# Mutating a minibinder against a single-stranded DNA-binding protein

The starting design is a 72-residue minibinder that lays two helices and their connecting loop against a single-stranded DNA-binding protein from Alphaproteobacteria.

Target: MKDSAQAQIYGTMAKDLEIHNDLNGKVYGVATITVNKAVGYDPDTGEEIFEPRWFKIHITDESLLDFYKPLLHKDKKAIFIGELDIIQSCMDDSLAQVIIKVNNPLGIALMPKAPNN

Starting binder: SELERMSIKQLKALISTLEMMRLNYQNQLAAFAIAGEDDSKDAQKTFDDYLKVLNRLDAAKAQLRISEARAN

Here is the predicted structure of the unmutated complex.
Amino acid sequence: MKDSAQAQIYGTMAKDLEIHNDLNGKVYGVATITVNKAVGYDPDTGEEIFEPRWFKIHITDESLLDFYKPLLHKDKKAIFIGELDIIQSCMDDSLAQVIIKVNNPLGIALMPKAPNN
Amino acid sequence: SELERMSIKQLKALISTLEMMRLNYQNQLAAFAIAGEDDSKDAQKTFDDYLKVLNRLDAAKAQLRISEARAN
């Protein structure tokens, strides 16, 4: 078994899928996903209180990106499954960013709209 | 559990089948979104079935790791 780190994230697109070029000119997509984590209850209303967490998904396969770009708009709910990675500065670990890399069709599933929400 | 009774070969075959089903459900969920039908009962059922496949796949992979460790 070789070394690996994998993550599964589901949540809500914070904004439309972004398109970037890497240093070699290769196109990749960046999805910003809001995951709202339950942290307690409002003492006045009894309603659950949530705090947001933000995750970055890098979509590196061009065909996958072309297919999902029109579908991954702001507020769309989706599941992303991919390689957990850290993009870090060689000078300071506090500049590191955790990302999830998705490079195949198994890594994206669209969530349906809830009919009663 | 039934997974614990399966051979390594059987677990690998099950995982392969579940991965194919997983992709098929993902394509169906995308098709519902493209068609503007992702608020339908069919889309919700497809998503529920997709989650069941994901859970089964996780369990099968975990059991495979255990079974391969015992073989060594």
């Amino acid at each position: 078994m070789k070394d690996s780190a994998q993550a599964q994230i589901y949540g809500t697109m914070a904004k439309d899928l972004e398109i970037h070029n890497d240093l070699n000119g290769k196109v990749y997509g960046v999805a910003t996903i809001t995951v709202n984590k339950a942290v307690g209850y409002d003492p006045d209303t009894g309603e659950e209180i949530f705090e947001p967490r933000w995750f970055k998904i890098h979509i590196t396969d061009e065909s996958l990106l072309d297919f999902y770009k029109p579908l991954l708009h702001k507020d769309k709910k989706a599941i992303f499954i991919g390689e957990l990675d850290i993009i870090q500065s060689c000078m300071d670990d506090s500049l590191a960013q955790v990302i999830i890399k998705v490079n195949n069709p198994l890594g994206i599933a669209l969530m349906p709209k809830a009919p009663n929400n | 559990s039934e997974l614990e009774r399966m051979s390594i070969k059987q677990l690998k075959a099950l995982i392969s089948t579940l991965e194919m089903m997983r992709l098929n459900y993902q394509n169906q969920l995308a098709a519902f979104a493209i068609a503007g039908e992702d608020d339908s009962k069919d889309a919700q059922k497809t998503f529920d079935d997709y989650l069941k496949v994901l859970n089964r796949l996780d369990a099968a992979k975990a059991q495979l790791r255990i079974s391969e460790a015992r073989a060594n």

The binder's first helix runs across the target's Pro105 and Leu106 toward Phe67 and Leu71. Its loop meets the target's Lys76 and Lys113, and its second helix covers Ile79, Ile81, Ala109, Met111 and Pro112. Every structure and effect on binding here comes from computation, not experiment. Each design mutates the current lead, the best binder so far.

1. Binder Asp39 rests against the target's Lys113, and binder Leu54 against Ile81. After D39E and L54H, does predicted binding go down? Yes, it does. Glu39 adds a hydrogen bond to the target's Asn116, and His54 trades Ile81 for a hydrogen bond to Gln8. The new polar contacts may not repay the lost hydrophobic packing.

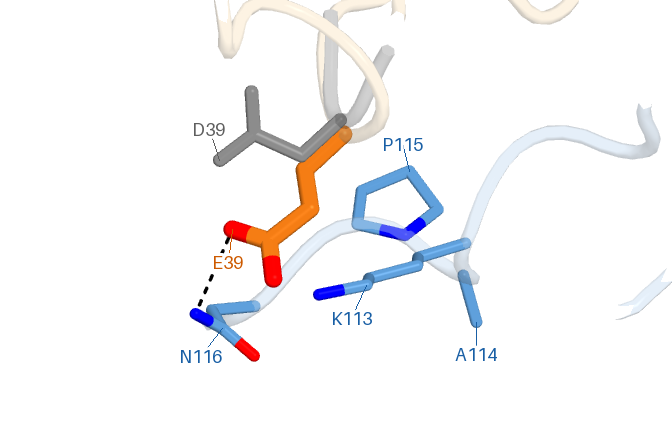
D39E beside target Lys113 and Asn116, with the old side chain gray, the new one orange and target residues blue. Each close-up shows one of several predicted models, with close polar atoms joined by dashes; a bond that most other predictions lack is treated as absent in the text.

2. Binder Ala33 only grazes the target's Leu71 and Leu110, and binder Asp58 has no stable partner. Would you expect A33E with D58N to destabilise the complex? No, it is predicted to be more stable, and this becomes the current lead. Glu33 packs against the target's Leu110 and forms a salt bridge with Lys76, while Asn58 hydrogen-bonds to Gln8. Either could contribute, though neither need be essential.

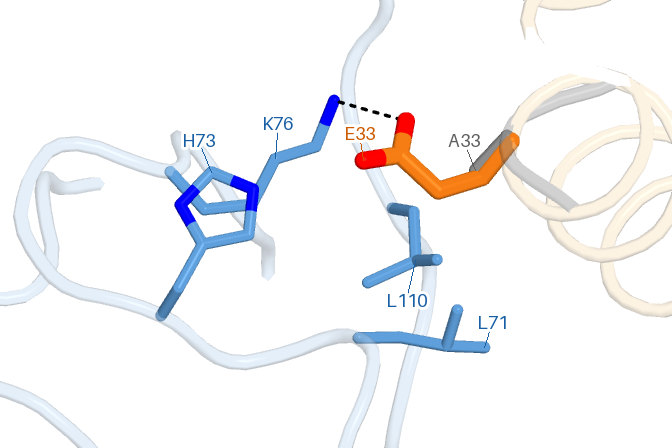
A33E among target Leu71, His73, Lys76 and Leu110.

3. Binder Asp42 makes no lasting contact, and binder Gln44 skims the target's Pro112, Lys113 and Pro115. Do D42E and Q44N weaken or strengthen binding? Neither: the prediction is about steady, so the lead stays. Asn44 meets both target prolines and hydrogen-bonds to the Lys113 backbone, while Glu42 remains unengaged. The extra contacts bring no evident reward.

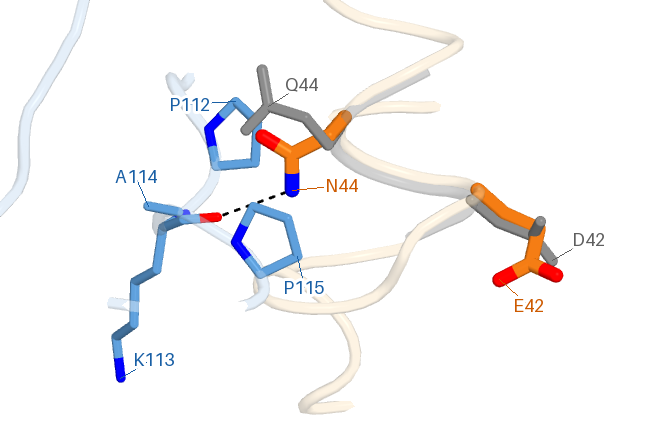
Q44N and D42E, with target Pro112, Lys113 and Pro115.

4. Binder Ala30 sits against the target's Phe67, and binder Ala43 brushes Pro112. Is A30Y with A43S a gain, a loss or neutral? A large predicted loss. Tyr30 reaches the target's Leu71 too, but binder Ile34 loses Phe67, and Ser43 adds nothing. The ring may be too bulky for this spot.

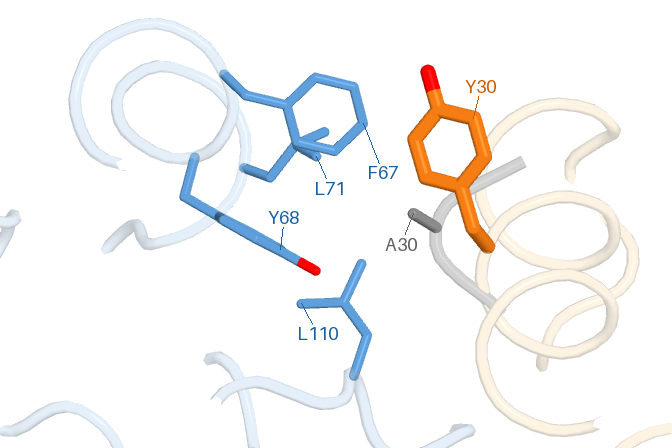
A30Y against target Phe67, Tyr68 and Leu71.

5. Binder Met20 has no steady contact, while binder Arg22 leans on the target's Leu106 and hydrogen-bonds to its backbone. Is M20A with R22M an upgrade? Yes, a large predicted one, and the new lead. Met22 keeps the packing without the hydrogen bond, and Ala20 stays out of contact. Binder Glu19 now meets the target's Leu106, and binder Gln26 packs against Ile108. An uncharged, greasy side chain plausibly suits the leucine better, though the two mutations cannot be separated.

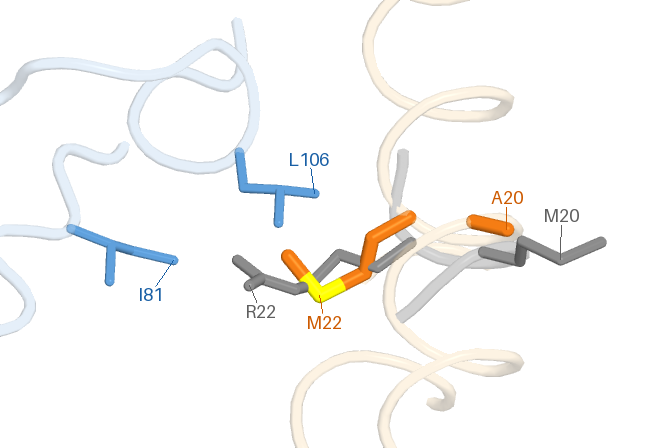
R22M and M20A, with target Ile81 and Leu106.

6. Binder Lys12 has no stable partner, and binder Ala30 touches the target's Phe67. After K12E and A30V, does predicted binding drop? No, it stays about level. Glu12 remains free, while Val30 contacts the target's Phe67, Tyr68, Leu71 and Leu110. Binder Ile34 loses both its partners, so valine may simply take over its neighbour's job.

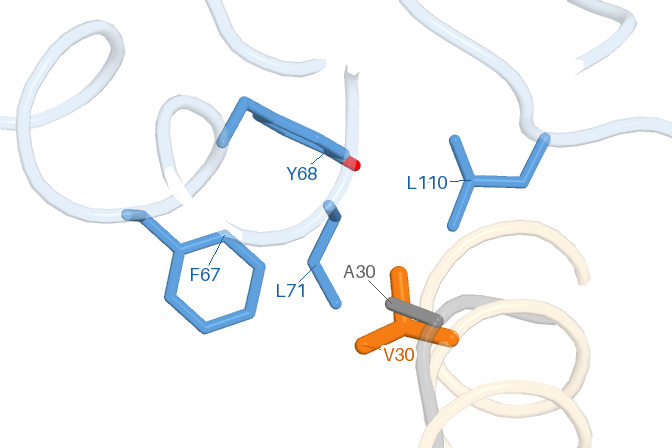
A30V among target Phe67, Tyr68, Leu71 and Leu110.

7. Binder Ile34 covers the target's Phe67 and Leu71, and binder Tyr50 covers Ala109. Would I34L with Y50T destabilise the complex? Yes, according to the prediction. Leu34 holds only Leu71, and the short Thr50 scarcely reaches Ala109. Thinner packing at either site could be responsible.

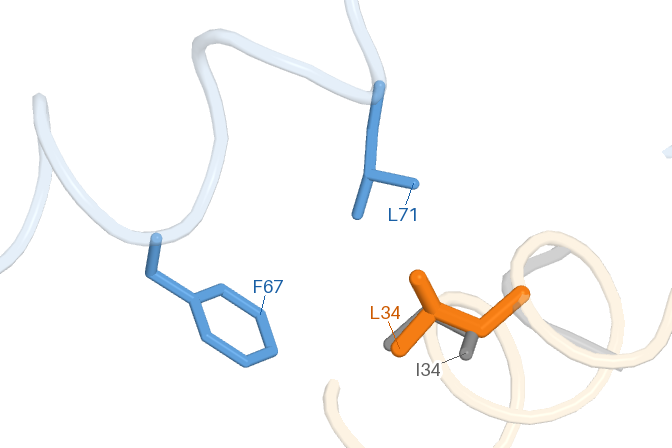
I34L beside target Phe67 and Leu71.

8. Binder Ala43 brushes the target's Pro112, and binder Gln44 now rests on Pro115. Do A43L and Q44S weaken or strengthen binding? They are predicted to weaken it. Leu43 packs against Pro112, but Ser44 loses contact, and binder Asp38 gives up the target's Pro112 and its salt bridge to Lys76. Leucine may be crowding the binder's loop.

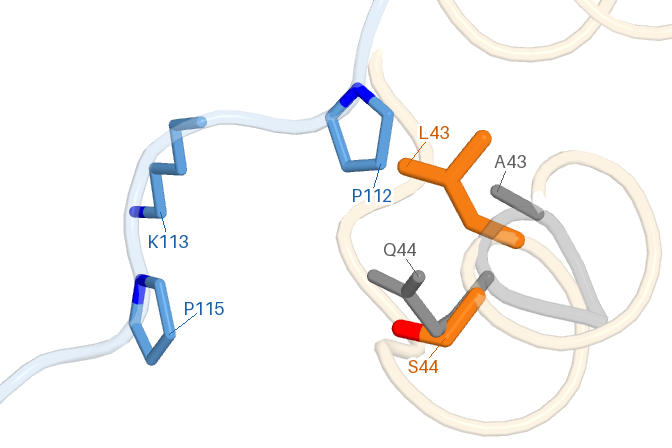
Q44S and A43L, with target Pro112, Lys113 and Pro115.

9. Binder Asp38 pairs with the target's Lys76, touches Pro112 and shares a backbone hydrogen bond with Lys113; binder Asn58 bonds to Gln8. Is D38E with N58D a gain, a loss or neutral? Roughly neutral in the prediction. Glu38 keeps the backbone bond and moves its salt bridge to Lys113, while Asp58 holds Gln8. Either target lysine seems an acceptable partner.

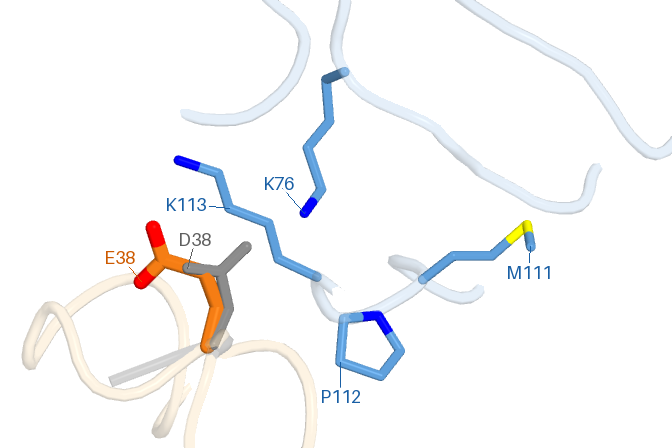
D38E with target Lys76, Pro112 and Lys113.

10. Binder Glu33 engages the target's Leu71, His73, Lys76 and Leu110, while binder Phe47 spans Ile79, Met111 and Pro112. Is E33Q with F47P an upgrade? No, a steep predicted downgrade. Gln33 still hydrogen-bonds to Lys76, but Pro47 misses Ile79, and binder Asp38 loses its salt bridge and backbone bond. Proline is the likelier cause, since it removes a large ring and tends to distort helices.

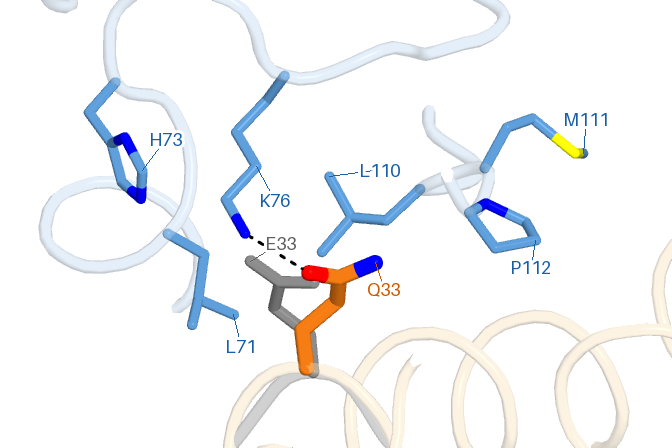
E33Q near target His73, Lys76 and Leu110.

11. Binder Glu19 touches the target's Leu106, and binder Leu57 has no lasting contact. After E19D and L57V, does predicted binding fall? No, it hardly moves. Asp19 still reaches Leu106 and Val57 stays uninvolved, so shortening them apparently costs little.

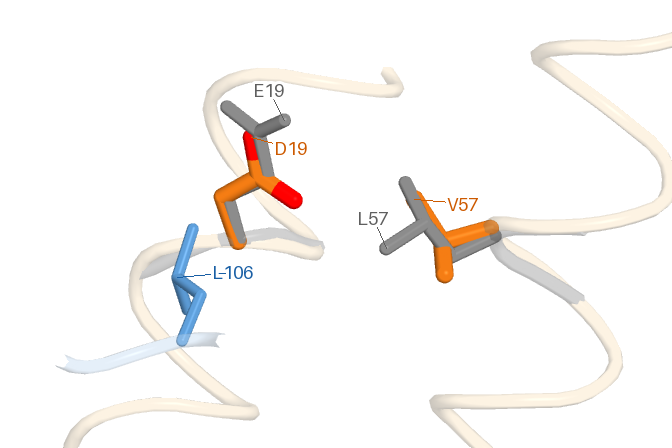
E19D and L57V, with target Leu106.

12. Binder Ala43 lies lightly against the target's Pro112, and binder Asn58 hydrogen-bonds to Gln8. Would you expect A43I with N58F to destabilise the complex? Yes, the modelled complex is far less stable. Phe58 cannot make that bond. Ile43 presses on Pro112, and binder Asp38 loses that proline, its salt bridge and its backbone bond. The echo of A43L suggests that bulk here unsettles the loop.

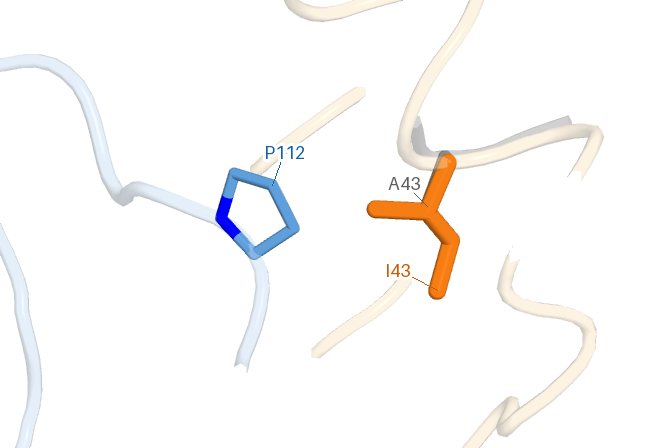
A43I against target Pro112.

13. Binder Gln26 hydrogen-bonds to the backbone of the target's Leu106 and Ile108 and also touches Ala109; binder Leu54 sits on Ile81. Do Q26M and L54M weaken or strengthen binding? They weaken it sharply in the prediction. Met54 retains Ile81, whereas Met26 keeps some packing but neither hydrogen bond. Exposed backbone needs polar partners, so losing the amide probably matters most.

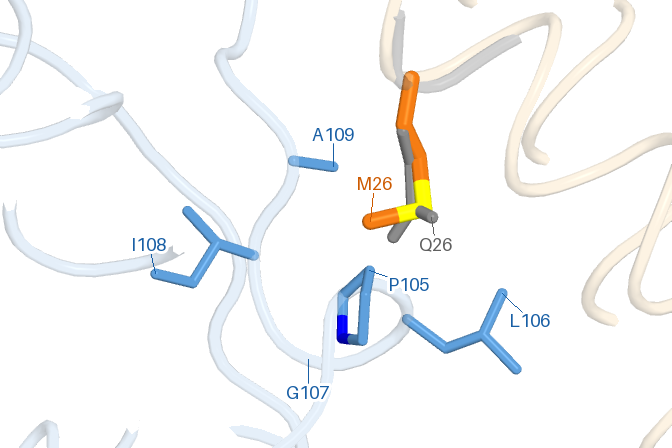
Q26M alongside target Leu106, Ile108 and Ala109.

14. Binder Lys12 is unengaged, while binder Glu33 has several contacts, including its salt bridge to the target's Lys76. Is K12E with E33V a gain, a loss or neutral? About neutral, as computed. Glu12 finds no partner and Val33 keeps only the target's Leu110, which suggests the salt bridge is dispensable.

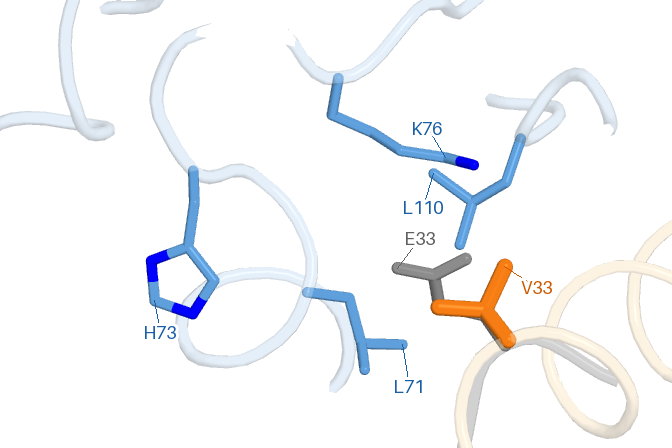
E33V with target Lys76 and Leu110.

15. Binder Glu33 pairs with the target's Lys76, and binder Asn58 with Gln8. Is E33A with N58D, restoring both starting residues, an upgrade? No, more of a predicted sidegrade, and the lead stays. Ala33 makes only glancing contact, but Asp58 holds Gln8, which it did not do reliably at the start. That may soften the reversal, though the contacts do not fully explain why the earlier gain is so cheaply undone.

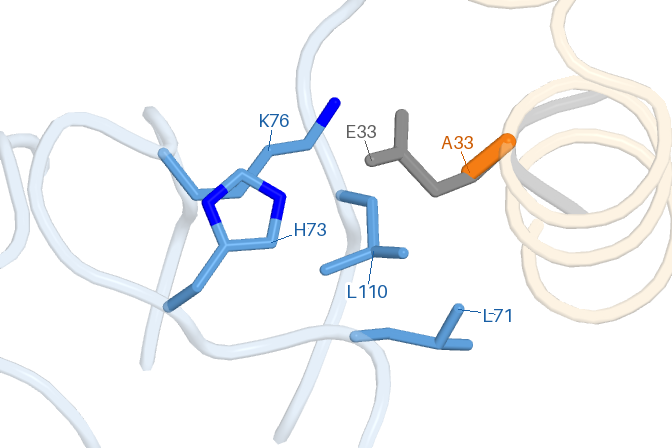
E33A near target Leu71, Lys76 and Leu110.

16. Binder Leu23 rests on the target's Pro105, and binder Phe47 on Ile79, Met111 and Pro112. After L23S and F47I, does predicted binding go down? Yes, it does. Ser23 leaves Pro105, Ile47 falls short of Ile79, and binder Met22 slips off Leu106. Both smaller side chains probably leave hydrophobic surface uncovered.

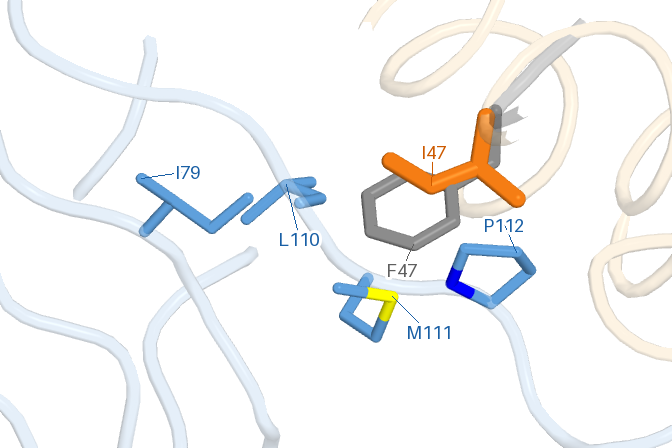
F47I facing target Ile79, Met111 and Pro112.

17. Binder Leu23 contacts the target's Pro105, and binder Tyr50 lies over Ala109. Would L23I with Y50E destabilise the complex? Yes, severely, by the prediction. Ile23 keeps Pro105 and adds Leu106, but Glu50 only skims the target's Ile79 and Ala109. Replacing an aromatic ring with a charge over nonpolar surface is the likelier problem.

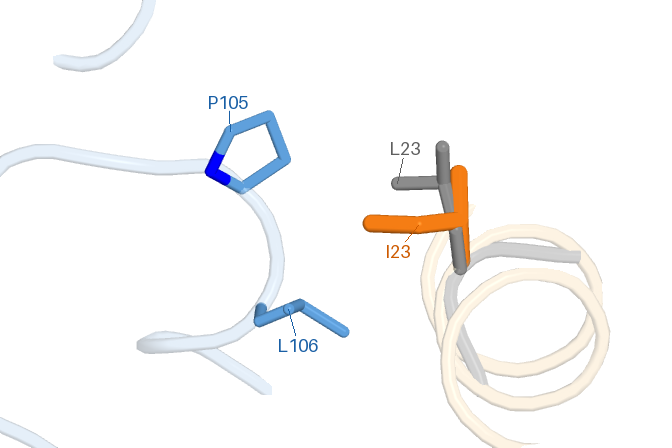
L23I beside target Pro105 and Leu106.

18. Binder Leu29 grazes the target's Leu110 and Pro112, and binder Gln44 packs against Pro115. Do L29E and Q44K weaken or strengthen binding? Predicted binding is much weaker. Glu29 still only grazes its neighbours, and Lys44 loosens the hold on Pro115. These modest changes do not explain so large a drop, though an acid beside nonpolar residues or a lysine near the target's Lys113 could be unfavourable.

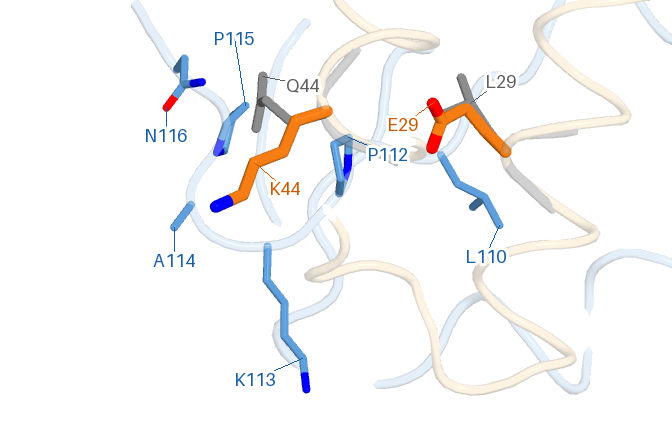
Q44K and L29E, with target Leu110, Pro112, Lys113 and Pro115.

The best design overall is the fifth, carrying M20A, R22M, A33E and D58N. It is predicted to bind far better than the start, with a confidently modelled interface.

Final binder: SELERMSIKQLKALISTLEAMMLNYQNQLAAFEIAGEDDSKDAQKTFDDYLKVLNRLNAAKAQLRISEARAN

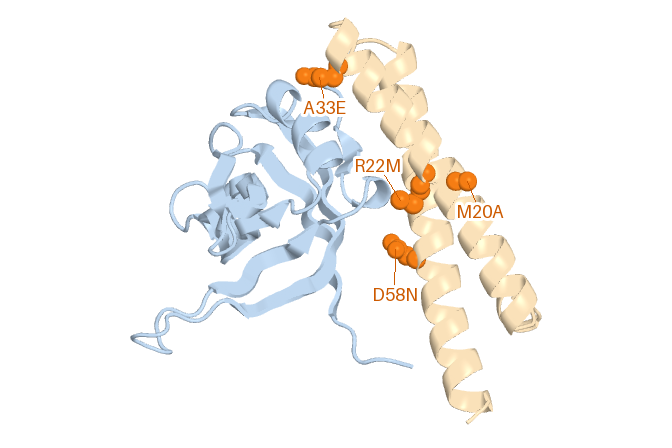
The final complex, with the target pale blue, the binder pale orange and the changed side chains as orange spheres.

What does this target want? With the caveat that every mutation came paired with another, the predictions favour hydrophobic cover around a few polar anchors. On the binder's first helix, that means Met22 and Leu23 over the target's Leu106 and Pro105, and alanine or valine at 30 with Ile34 by the target's Phe67 and Leu71. On the second, it means aromatic Phe47 and Tyr50 over the target's Ile79, Met111 and Ala109, with Leu54 on Ile81.

The favoured anchors are binder Gln26 against the target's backbone, an acid at binder position 38 near Lys76 or Lys113, and asparagine or aspartate at 58 facing Gln8. Binder position 33 is forgiving. The predictions argue against bulk at binder position 43, tyrosine at 30, proline or a smaller side chain at 47, a short or charged one at 50, and the combination of Glu29 with Lys44.